Mutating a nanobody against a bacterial GAF domain protein

Our target is a GAF domain-containing protein from bacteria, and the sequence we have may be just one domain of it. The binder is a nanobody, and its site combines helices, a short strand and the loop that follows that strand.

Here is the target: MVKRYQDLLEIARLVSWCMNRDHLIKTCLDHINQRLGKRARYLLMEGDELKLHCWVGRYECPIEQVPVHKESIVWRIVEKGEPLNLTDPIEGYQHTLAEGVKIKSIIPLRYVDSLTQEEIRVGALIVDSGKQGVPISAEDFEYLKVIGELIGAAVGKAELSEQLIESYRKKEAMVKQTTDAFRNRITIIGTISRRIVRLAKDPALVQDAEILHQEIELLESHLERFEKYREI

And here is the starting nanobody: QVQLVESGGGLVQAGGTLKLSCAASGSTSGLNYYAWYRQAPGKQRELVASILTGFPPYYADSVKGRFTISKDNAENTLYLRMNSLKPEDTAVYYCKAQNVTSEDSRAYWGQGTQVTVSS

Here is the predicted structure of the unmutated complex.
């Protein structure tokens, strides 16, 4: 209990310090392997596909390209959102383990979007003992569920941070594009108004062009203040 | 202790329909995996259909679209509805129940019920 509590504190600190999602997840997998002596795989949800992202432990066959079919037990657990600890083999459901290992823990990974209150599926953590077929104990399963929640929170934090940065960049680009477009229009109108003032013989036309030029200068000043105050 | 009793087998003409039942009694709390298996003479026992609690059922390719597995939780009874029966469906059908998430897991089997499909 004390060692597992210390592990969870270490992972929570990594969530706070580590902005790199992949590093955090690999560290969590390393902790599982070192503390429990188990193999672990992280499957990442990308669009509507679950793909192997990283793993720890020894596998006897290539696991990098094994597809996760939507009829697999792993996929169904991710859809249901409830962890499952299989302590005995079952037939009839497709397993995603390359070696046909049927005794495993499957932890769906999720976070709750604070704005929509929707659960977002980020993937799955799969833990097994390999061909030995030793079931994951109930105590180990509870520990894995907590690790899964921490991974989900870290992924959610990273996704929100990326969305906020991208939204900010889009807003900055939009402001720059808009002010540049207005400045281009103001420059053209200013050039024409000055040419009218210089070349026109009609005093009323010259007076109208002077008024137009004054309005252009006010608009330029307004744009400069908007750019500086927002950029500074 | 869990006891499983199958019923509903019998003789039927090809194209016919049967509904098998498997009544579970005893300490049934915690059971979360249910299946129908069948064994034809001289052949190995094979999975026909299964339910993991909370998941869609699985069906073997040979019966998909023709058979339907279901469970009545109030009656603790597992069903197999078999439509469009073929002579190759002739077998002894067995019910299985198990807690596949317990460290002290044990599979329970029924005695079997004969299904014979005549051509």

Residues are numbered sequentially along each chain, without an antibody numbering scheme. The structures are predicted, and every effect comes from comparing computed interfaces, with nothing measured.

On the target, a helix presents I73, R76, I77 and K80, the strand runs from L84 to L86, and the loop continues from T87 to Y93. The nanobody's CDR2 lies against that helix and Y93, while its CDR3 follows the strand and the start of the loop. Its CDR1 and framework meet the target's I90 and E91.

We begin with two binder mutations together, P56D and N99Y. P56, in CDR2, rests against the target's R76 and makes a backbone hydrogen bond to Y93, while N99, in CDR3, only grazes the target's D88. Once both mutations are in the sequence, predicted affinity is far lower. The model cannot place this variant reliably, so we have no new contacts to read. An aspartate near an arginine sounds attractive, but we cannot tell which mutation does the damage.

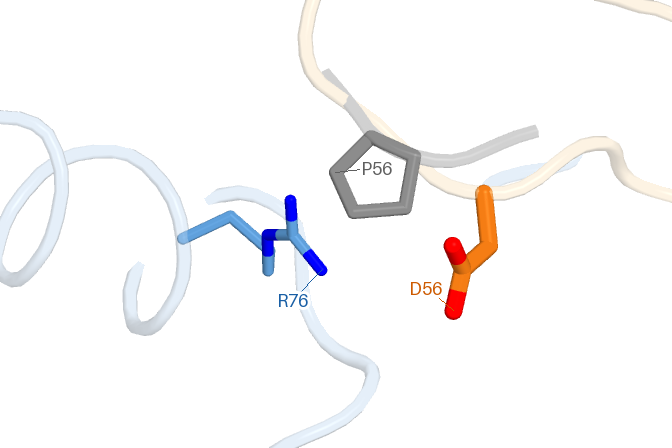
P56D is shown beside the target's R76, with the old side chain gray, the new one orange and target residues blue. These views use one predicted model apiece and draw its polar contacts as dashes; the text goes by what most predictions agree on, which may be fewer bonds.

Next come L52A and P57V, both in CDR2. L52 lies against the target's Y93 and hydrogen-bonds to it through the backbone, whereas P57 hardly reaches it. This variant is predicted to bind less strongly than the starting design. Its position on the target is uncertain. Shortening the leucine may remove useful hydrophobic contact, though losing the proline could also loosen the binder's loop.

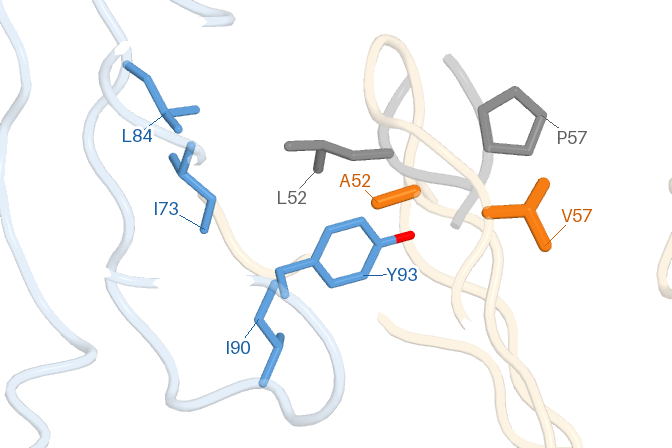
L52A and P57V are shown with the target's I73, L84, I90 and Y93.

Now take S50W, at a CDR2 serine in faint contact with the target's E91, G92 and Y93. Our model suggests that it greatly hinders recognition of the target. No dependable complex emerges, but a reasonable guess is that tryptophan is too bulky to sit so near the target's loop. We stay with the starting design.

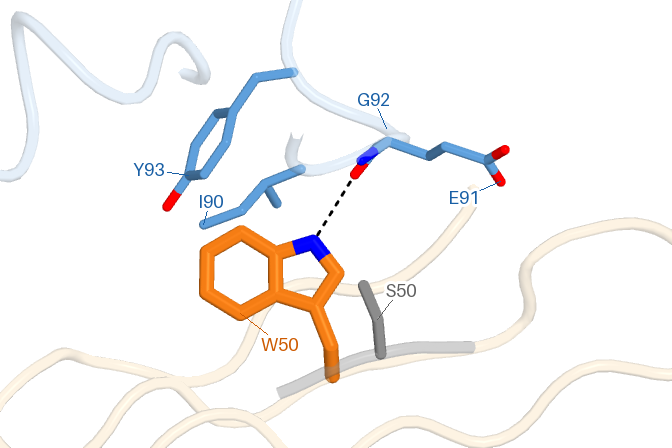
S50W is shown with the target's I90, E91, G92 and Y93.

The next variant pairs I51Y with S105H. The binder's I51 just brushes the target's Y93, and S105, in CDR3, touches and hydrogen-bonds to the target's D88. This variant is predicted to engage the target more strongly than the start does, and it becomes the best design so far. H105 keeps the bond to D88 and lies against both T87 and D88, while Y51 remains peripheral. Elsewhere, the binder's Y58 loses its packing against Y93, and its E103 against S137. The histidine's longer reach may explain the gain, but neither mutation is tested alone.

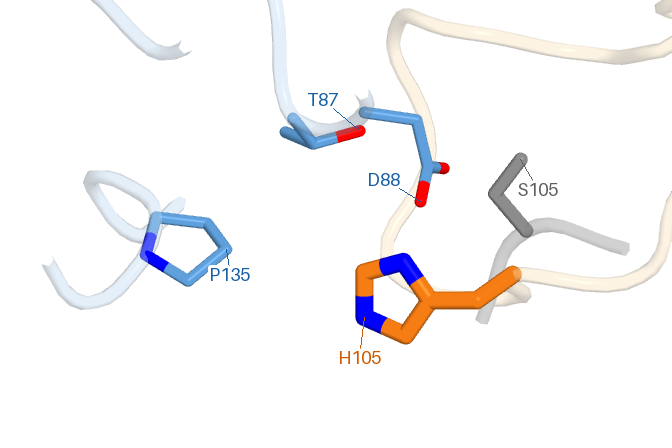
S105H is shown with the target's T87, D88 and P135.

On that background we try Y58P, at a CDR2 tyrosine that now rests on the target's G92. The computed verdict is a probable improvement, and we carry it forward. P58 sits against both G92 and Y93. Its compact ring probably fits this stretch of the target more closely, and it may also steady the binder's backbone.

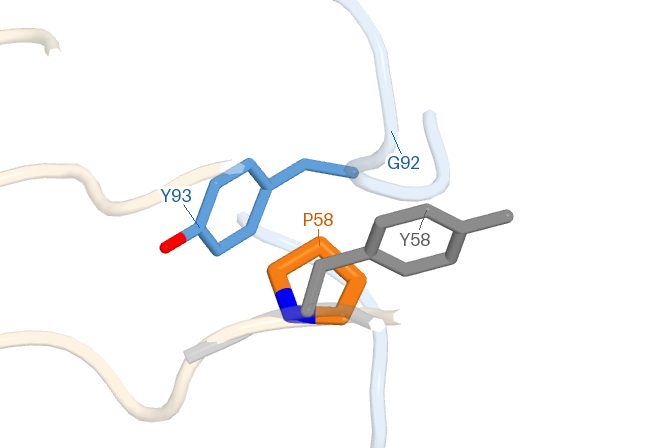
Y58P is shown with the target's G92 and Y93.

What about L52I? The binder's leucine has side-chain contact with the target's Y93, plus the backbone hydrogen bond. With isoleucine in the sequence, affinity is expected to be far lower than for the best design so far. I52 keeps both interactions, but the binder's P56 loses its backbone bond to Y93, and S50 now presses on that tyrosine. Isoleucine branches closer to the backbone, which may shift how CDR2 sits.

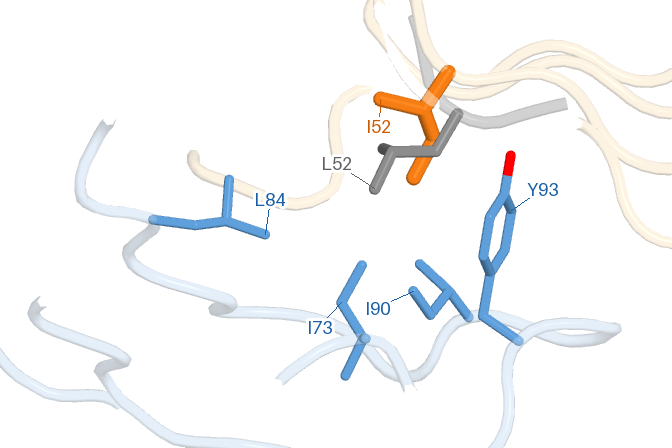
L52I is shown among the target's I73, L84, I90 and Y93.

We turn to Y33F with P56R. Y33, in CDR1, leans on the target's I90 and hydrogen-bonds to the backbone of E91, while P56 meets R76 and Y93 as before. This variant is expected to bind about as strongly as the best design so far, and it is not kept. F33 gives up the hydrogen bond but contacts I90, E91 and Y93. R56 retains the backbone bond while bringing a positive charge close to R76. The binder also gains contact from L52 to I90 and a hydrogen bond from H105 to the T87 backbone, so gains and costs may cancel.

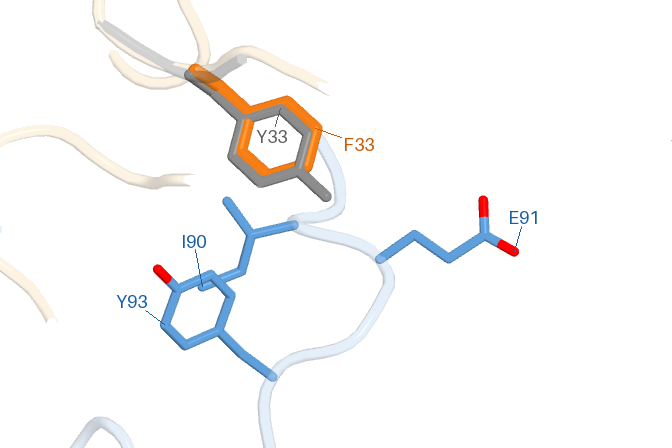
Y33F is shown with the target's I90, E91 and Y93.

Now we combine Y33S with P58Y, replacing the binder's tyrosine at the target's I90 and E91 and its proline at G92 and Y93. Our model suggests that recognition suffers badly. S33 scarcely reaches I90, and Y58 lies against G92 without Y93. New contacts from the binder's L52 to I90 and V100 to L86 apparently do not compensate. The variant undoes a favorable mutation and removes an aromatic ring at position 33, and both may contribute.

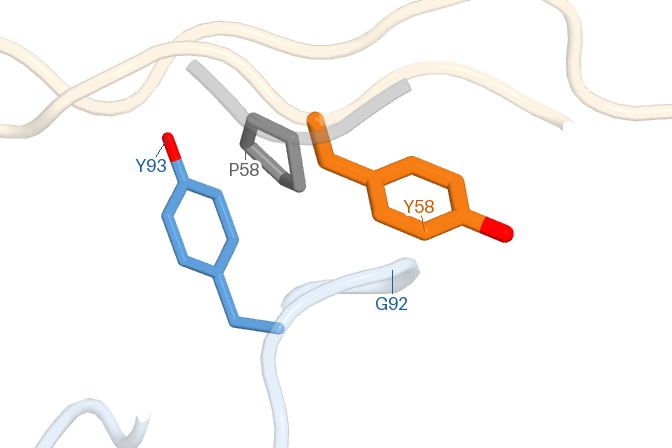
P58Y is shown beside the target's G92 and Y93.

Consider G54K with E103V. The binder's G54 makes a backbone hydrogen bond to the target's K80, and E103 now only skims S137 and A138. This variant is modelled to engage the target less strongly than the best design so far. K54 keeps the backbone bond, V103 grazes T87, and the binder's Q98 loses its packing against D88. A lysine near K80 could be repelled, or the loop may need glycine's flexibility, but the valine could equally be responsible.

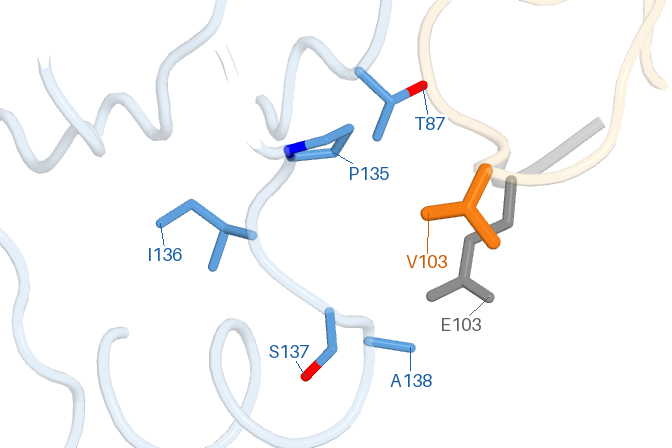
E103V is shown with the target's T87 and P135 through A138.

Next are F55Y and H105N. The binder's F55 spreads across the target's I73, R76, I77, K80 and Y93, while H105 contacts T87 and hydrogen-bonds to D88. The prediction for this pair is a probable improvement, and both mutations join the best design so far. Y55 keeps the helix contacts but comes away from Y93. N105 hydrogen-bonds to the T87 backbone, and the binder's Q98 now bonds to D88, although V100 loses a backbone bond to that aspartate. Tyrosine's hydroxyl may suit the charged edge of the helix, or the rearranged CDR3 bonds may be what helps.

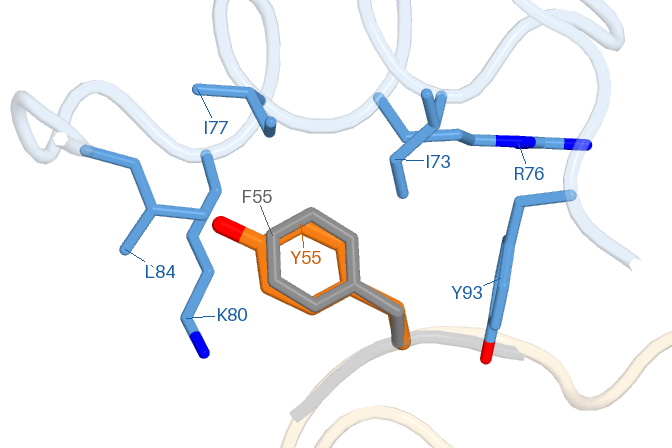
F55Y is shown with the target's I73, R76, I77, K80, L84 and Y93.

From there we try L52M with G54T. The binder's L52 now touches the target's I73 as well as Y93, keeping its backbone bond, and G54 is only marginally in contact with K80. Once these mutations are in, computed affinity is much lower. T54 does settle against K80, but M52 loses both I73 and the backbone bond, retaining its packing against Y93. Flexible methionine may fill this space poorly, though replacing the glycine could also distort the loop.

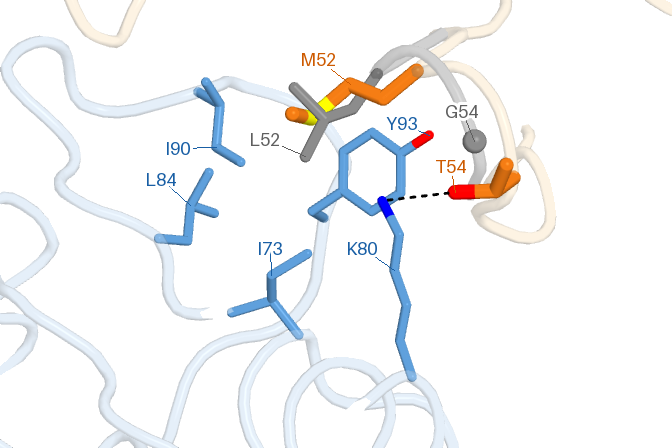
L52M and G54T are shown with the target's I73, K80, L84, I90 and Y93.

L52G changes that same leucine, between the target's I73 and Y93, on its own. This variant is predicted to bind far less strongly, and the model finds no trustworthy placement for it. Taken with the alanine, isoleucine and methionine variants, it suggests that this spot needs both hydrophobic bulk and leucine's particular shape.

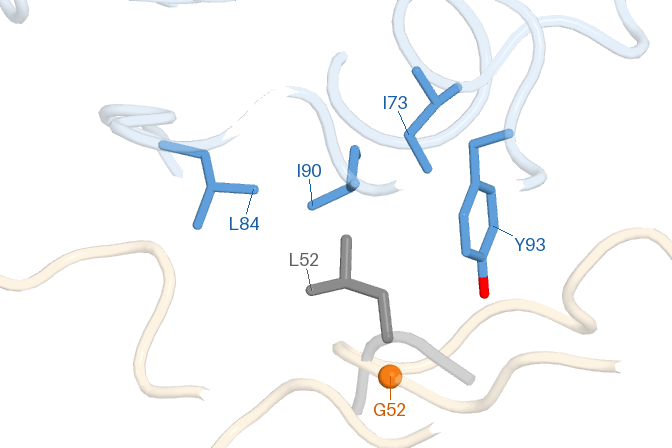
L52G is laid onto the earlier design's pose, with the target's I73, L84, I90 and Y93.

We return to the binder's position 50 with S50D. In the best design so far, the serine hydrogen-bonds to the backbone of the target's E91. Our model suggests that aspartate severely hinders recognition. D50 bonds to the backbone of E91 and G92 and touches Y93, but the binder's Y37 loses its hydrogen bond and packing with E91, and Y33 loses Y93. A negative charge may push the E91 side chain away from its framework partner. Since tryptophan also fares poorly, this position seems to favor something small and uncharged.

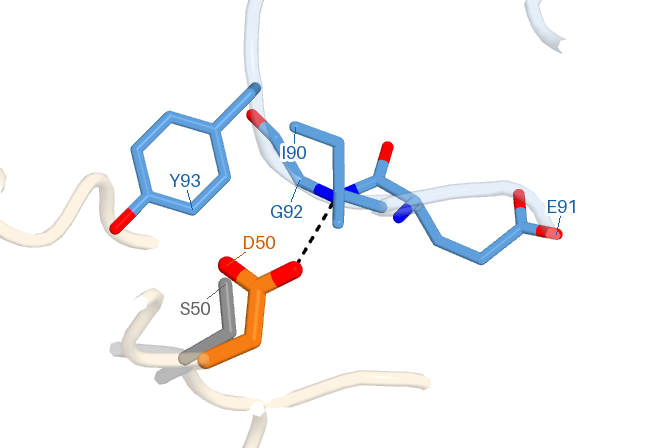
S50D is shown beside the target's I90, E91, G92 and Y93.

Next door is Y51S, at a binder tyrosine that hardly meets the target's Y93. This variant is predicted to engage the target about as strongly as the best design so far, so we keep the tyrosine. S51 is similarly peripheral, and the binder's E103 picks up a hydrogen bond to the backbone of the target's A138. Side-chain size seems to matter little here, which hints that position 105 was behind the earlier paired gain.

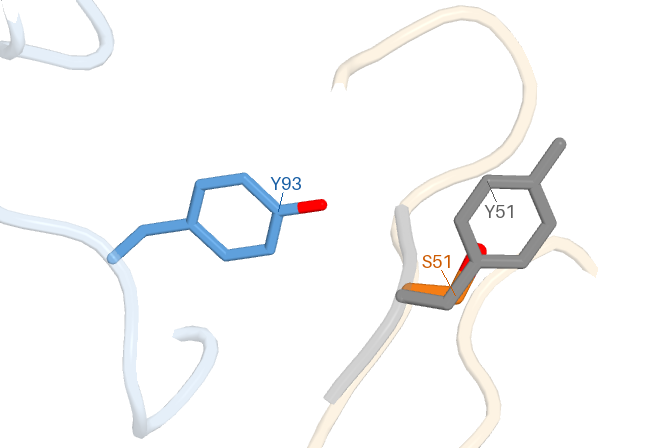
Y51S is shown with the target's Y93.

Now take P56A with S102D. The binder's P56 still rests on the target's R76 and bonds to Y93, and S102 makes a backbone hydrogen bond to T87. The computed verdict is a probable impairment, and a large one. Both backbone bonds survive, and A56 trades its packing against R76 for a backbone bond to it. The neighboring Y55 loses I73 and gains Y93. Alanine may let that ring shift on the helix, or D102 may be unwelcome near the target's acidic loop, and we cannot separate the two.

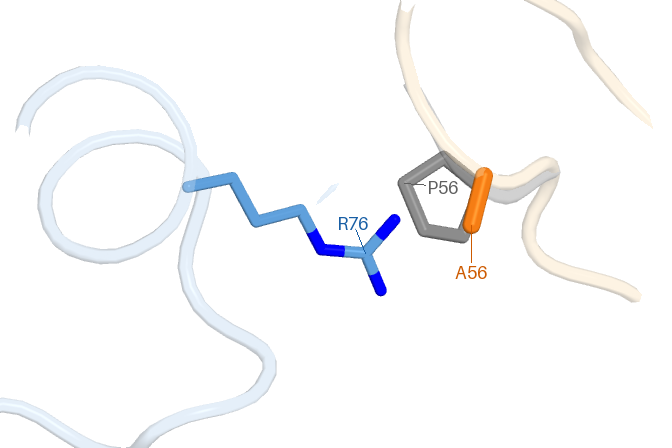
P56A is shown with the target's R76.

N99D alters a CDR3 asparagine that only brushes the target's T87. With aspartate in the sequence, predicted affinity is lower. D99 brushes T87 in the same way, so the contacts do not explain the result. Longer-range repulsion from the target's D88 is one possibility.

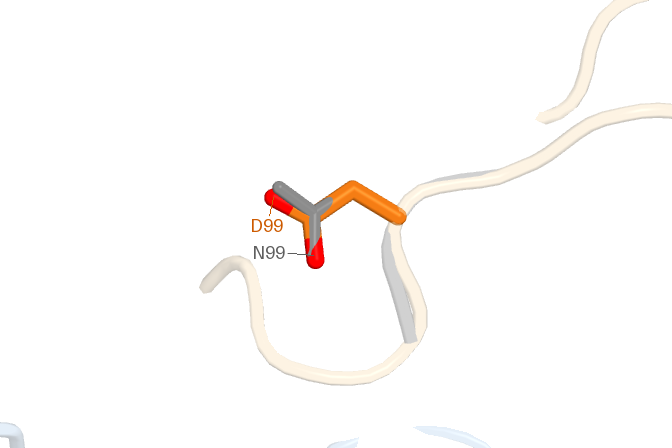
N99D is shown with no target residue close enough to be drawn.

Then we have Y33S alone. In the best design so far, the binder's Y33 lies against the target's I90 and Y93 and hydrogen-bonds to the E91 backbone. This variant is predicted to bind less strongly. S33 is left with only a faint touch on I90. Phenylalanine was tolerated here, albeit alongside another mutation, so the aromatic ring likely matters more than the hydroxyl.

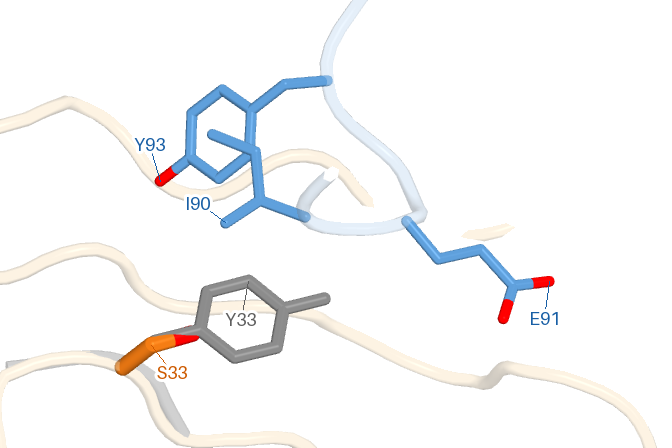
Y33S is shown with the target's I90, E91 and Y93.

The best design overall therefore carries I51Y, F55Y, Y58P and S105N relative to the start. It is predicted to bind far better than the starting nanobody, and its interface is modelled with confidence.

Here is its sequence: QVQLVESGGGLVQAGGTLKLSCAASGSTSGLNYYAWYRQAPGKQRELVASYLTGYPPPYADSVKGRFTISKDNAENTLYLRMNSLKPEDTAVYYCKAQNVTSEDNRAYWGQGTQVTVSS

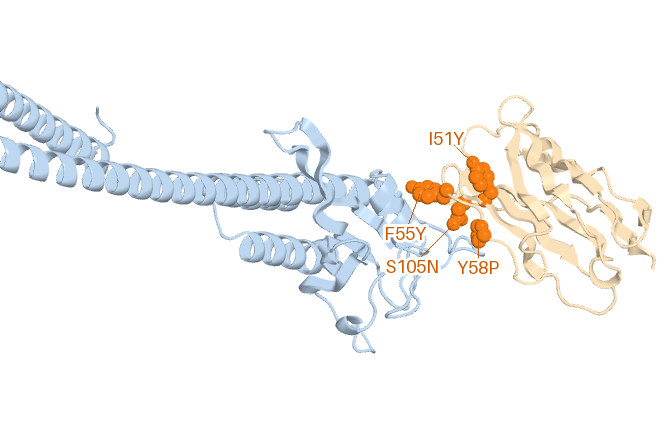
The whole final complex is shown with the target pale blue, the binder pale orange and the side chains that differ from the start as orange spheres.

So what does this target want from a binder? The predictions favor a closely fitted CDR2, with leucine at 52 against the target's I73 and Y93, an aromatic ring at 55 across the helix, and proline at 58 against G92 and Y93. Glycine at 54 and proline at 56 are cautious choices, although neither was changed alone and arginine at 56 was tolerated in one pair. Position 51 accepts either tyrosine or serine.

Around the target's I90 and E91, the predictions favor an aromatic residue at binder position 33 and a small, neutral serine at 50, with the framework's Y37 and L47 holding E91. In CDR3, V100 and S102 make backbone bonds to the target's T87, and T101 lies on L84 and N85. Neutral polar side chains at binder positions 98 and 105 supply hydrogen bonds to D88 and T87.

The predictions argue against reshaping the binder's L52, adding bulk at 50 or shrinking 33 to serine. They also discourage new negative charge near this site, since every variant that introduces an aspartate fares worse, and at positions 50 and 99 that mutation is enough by itself.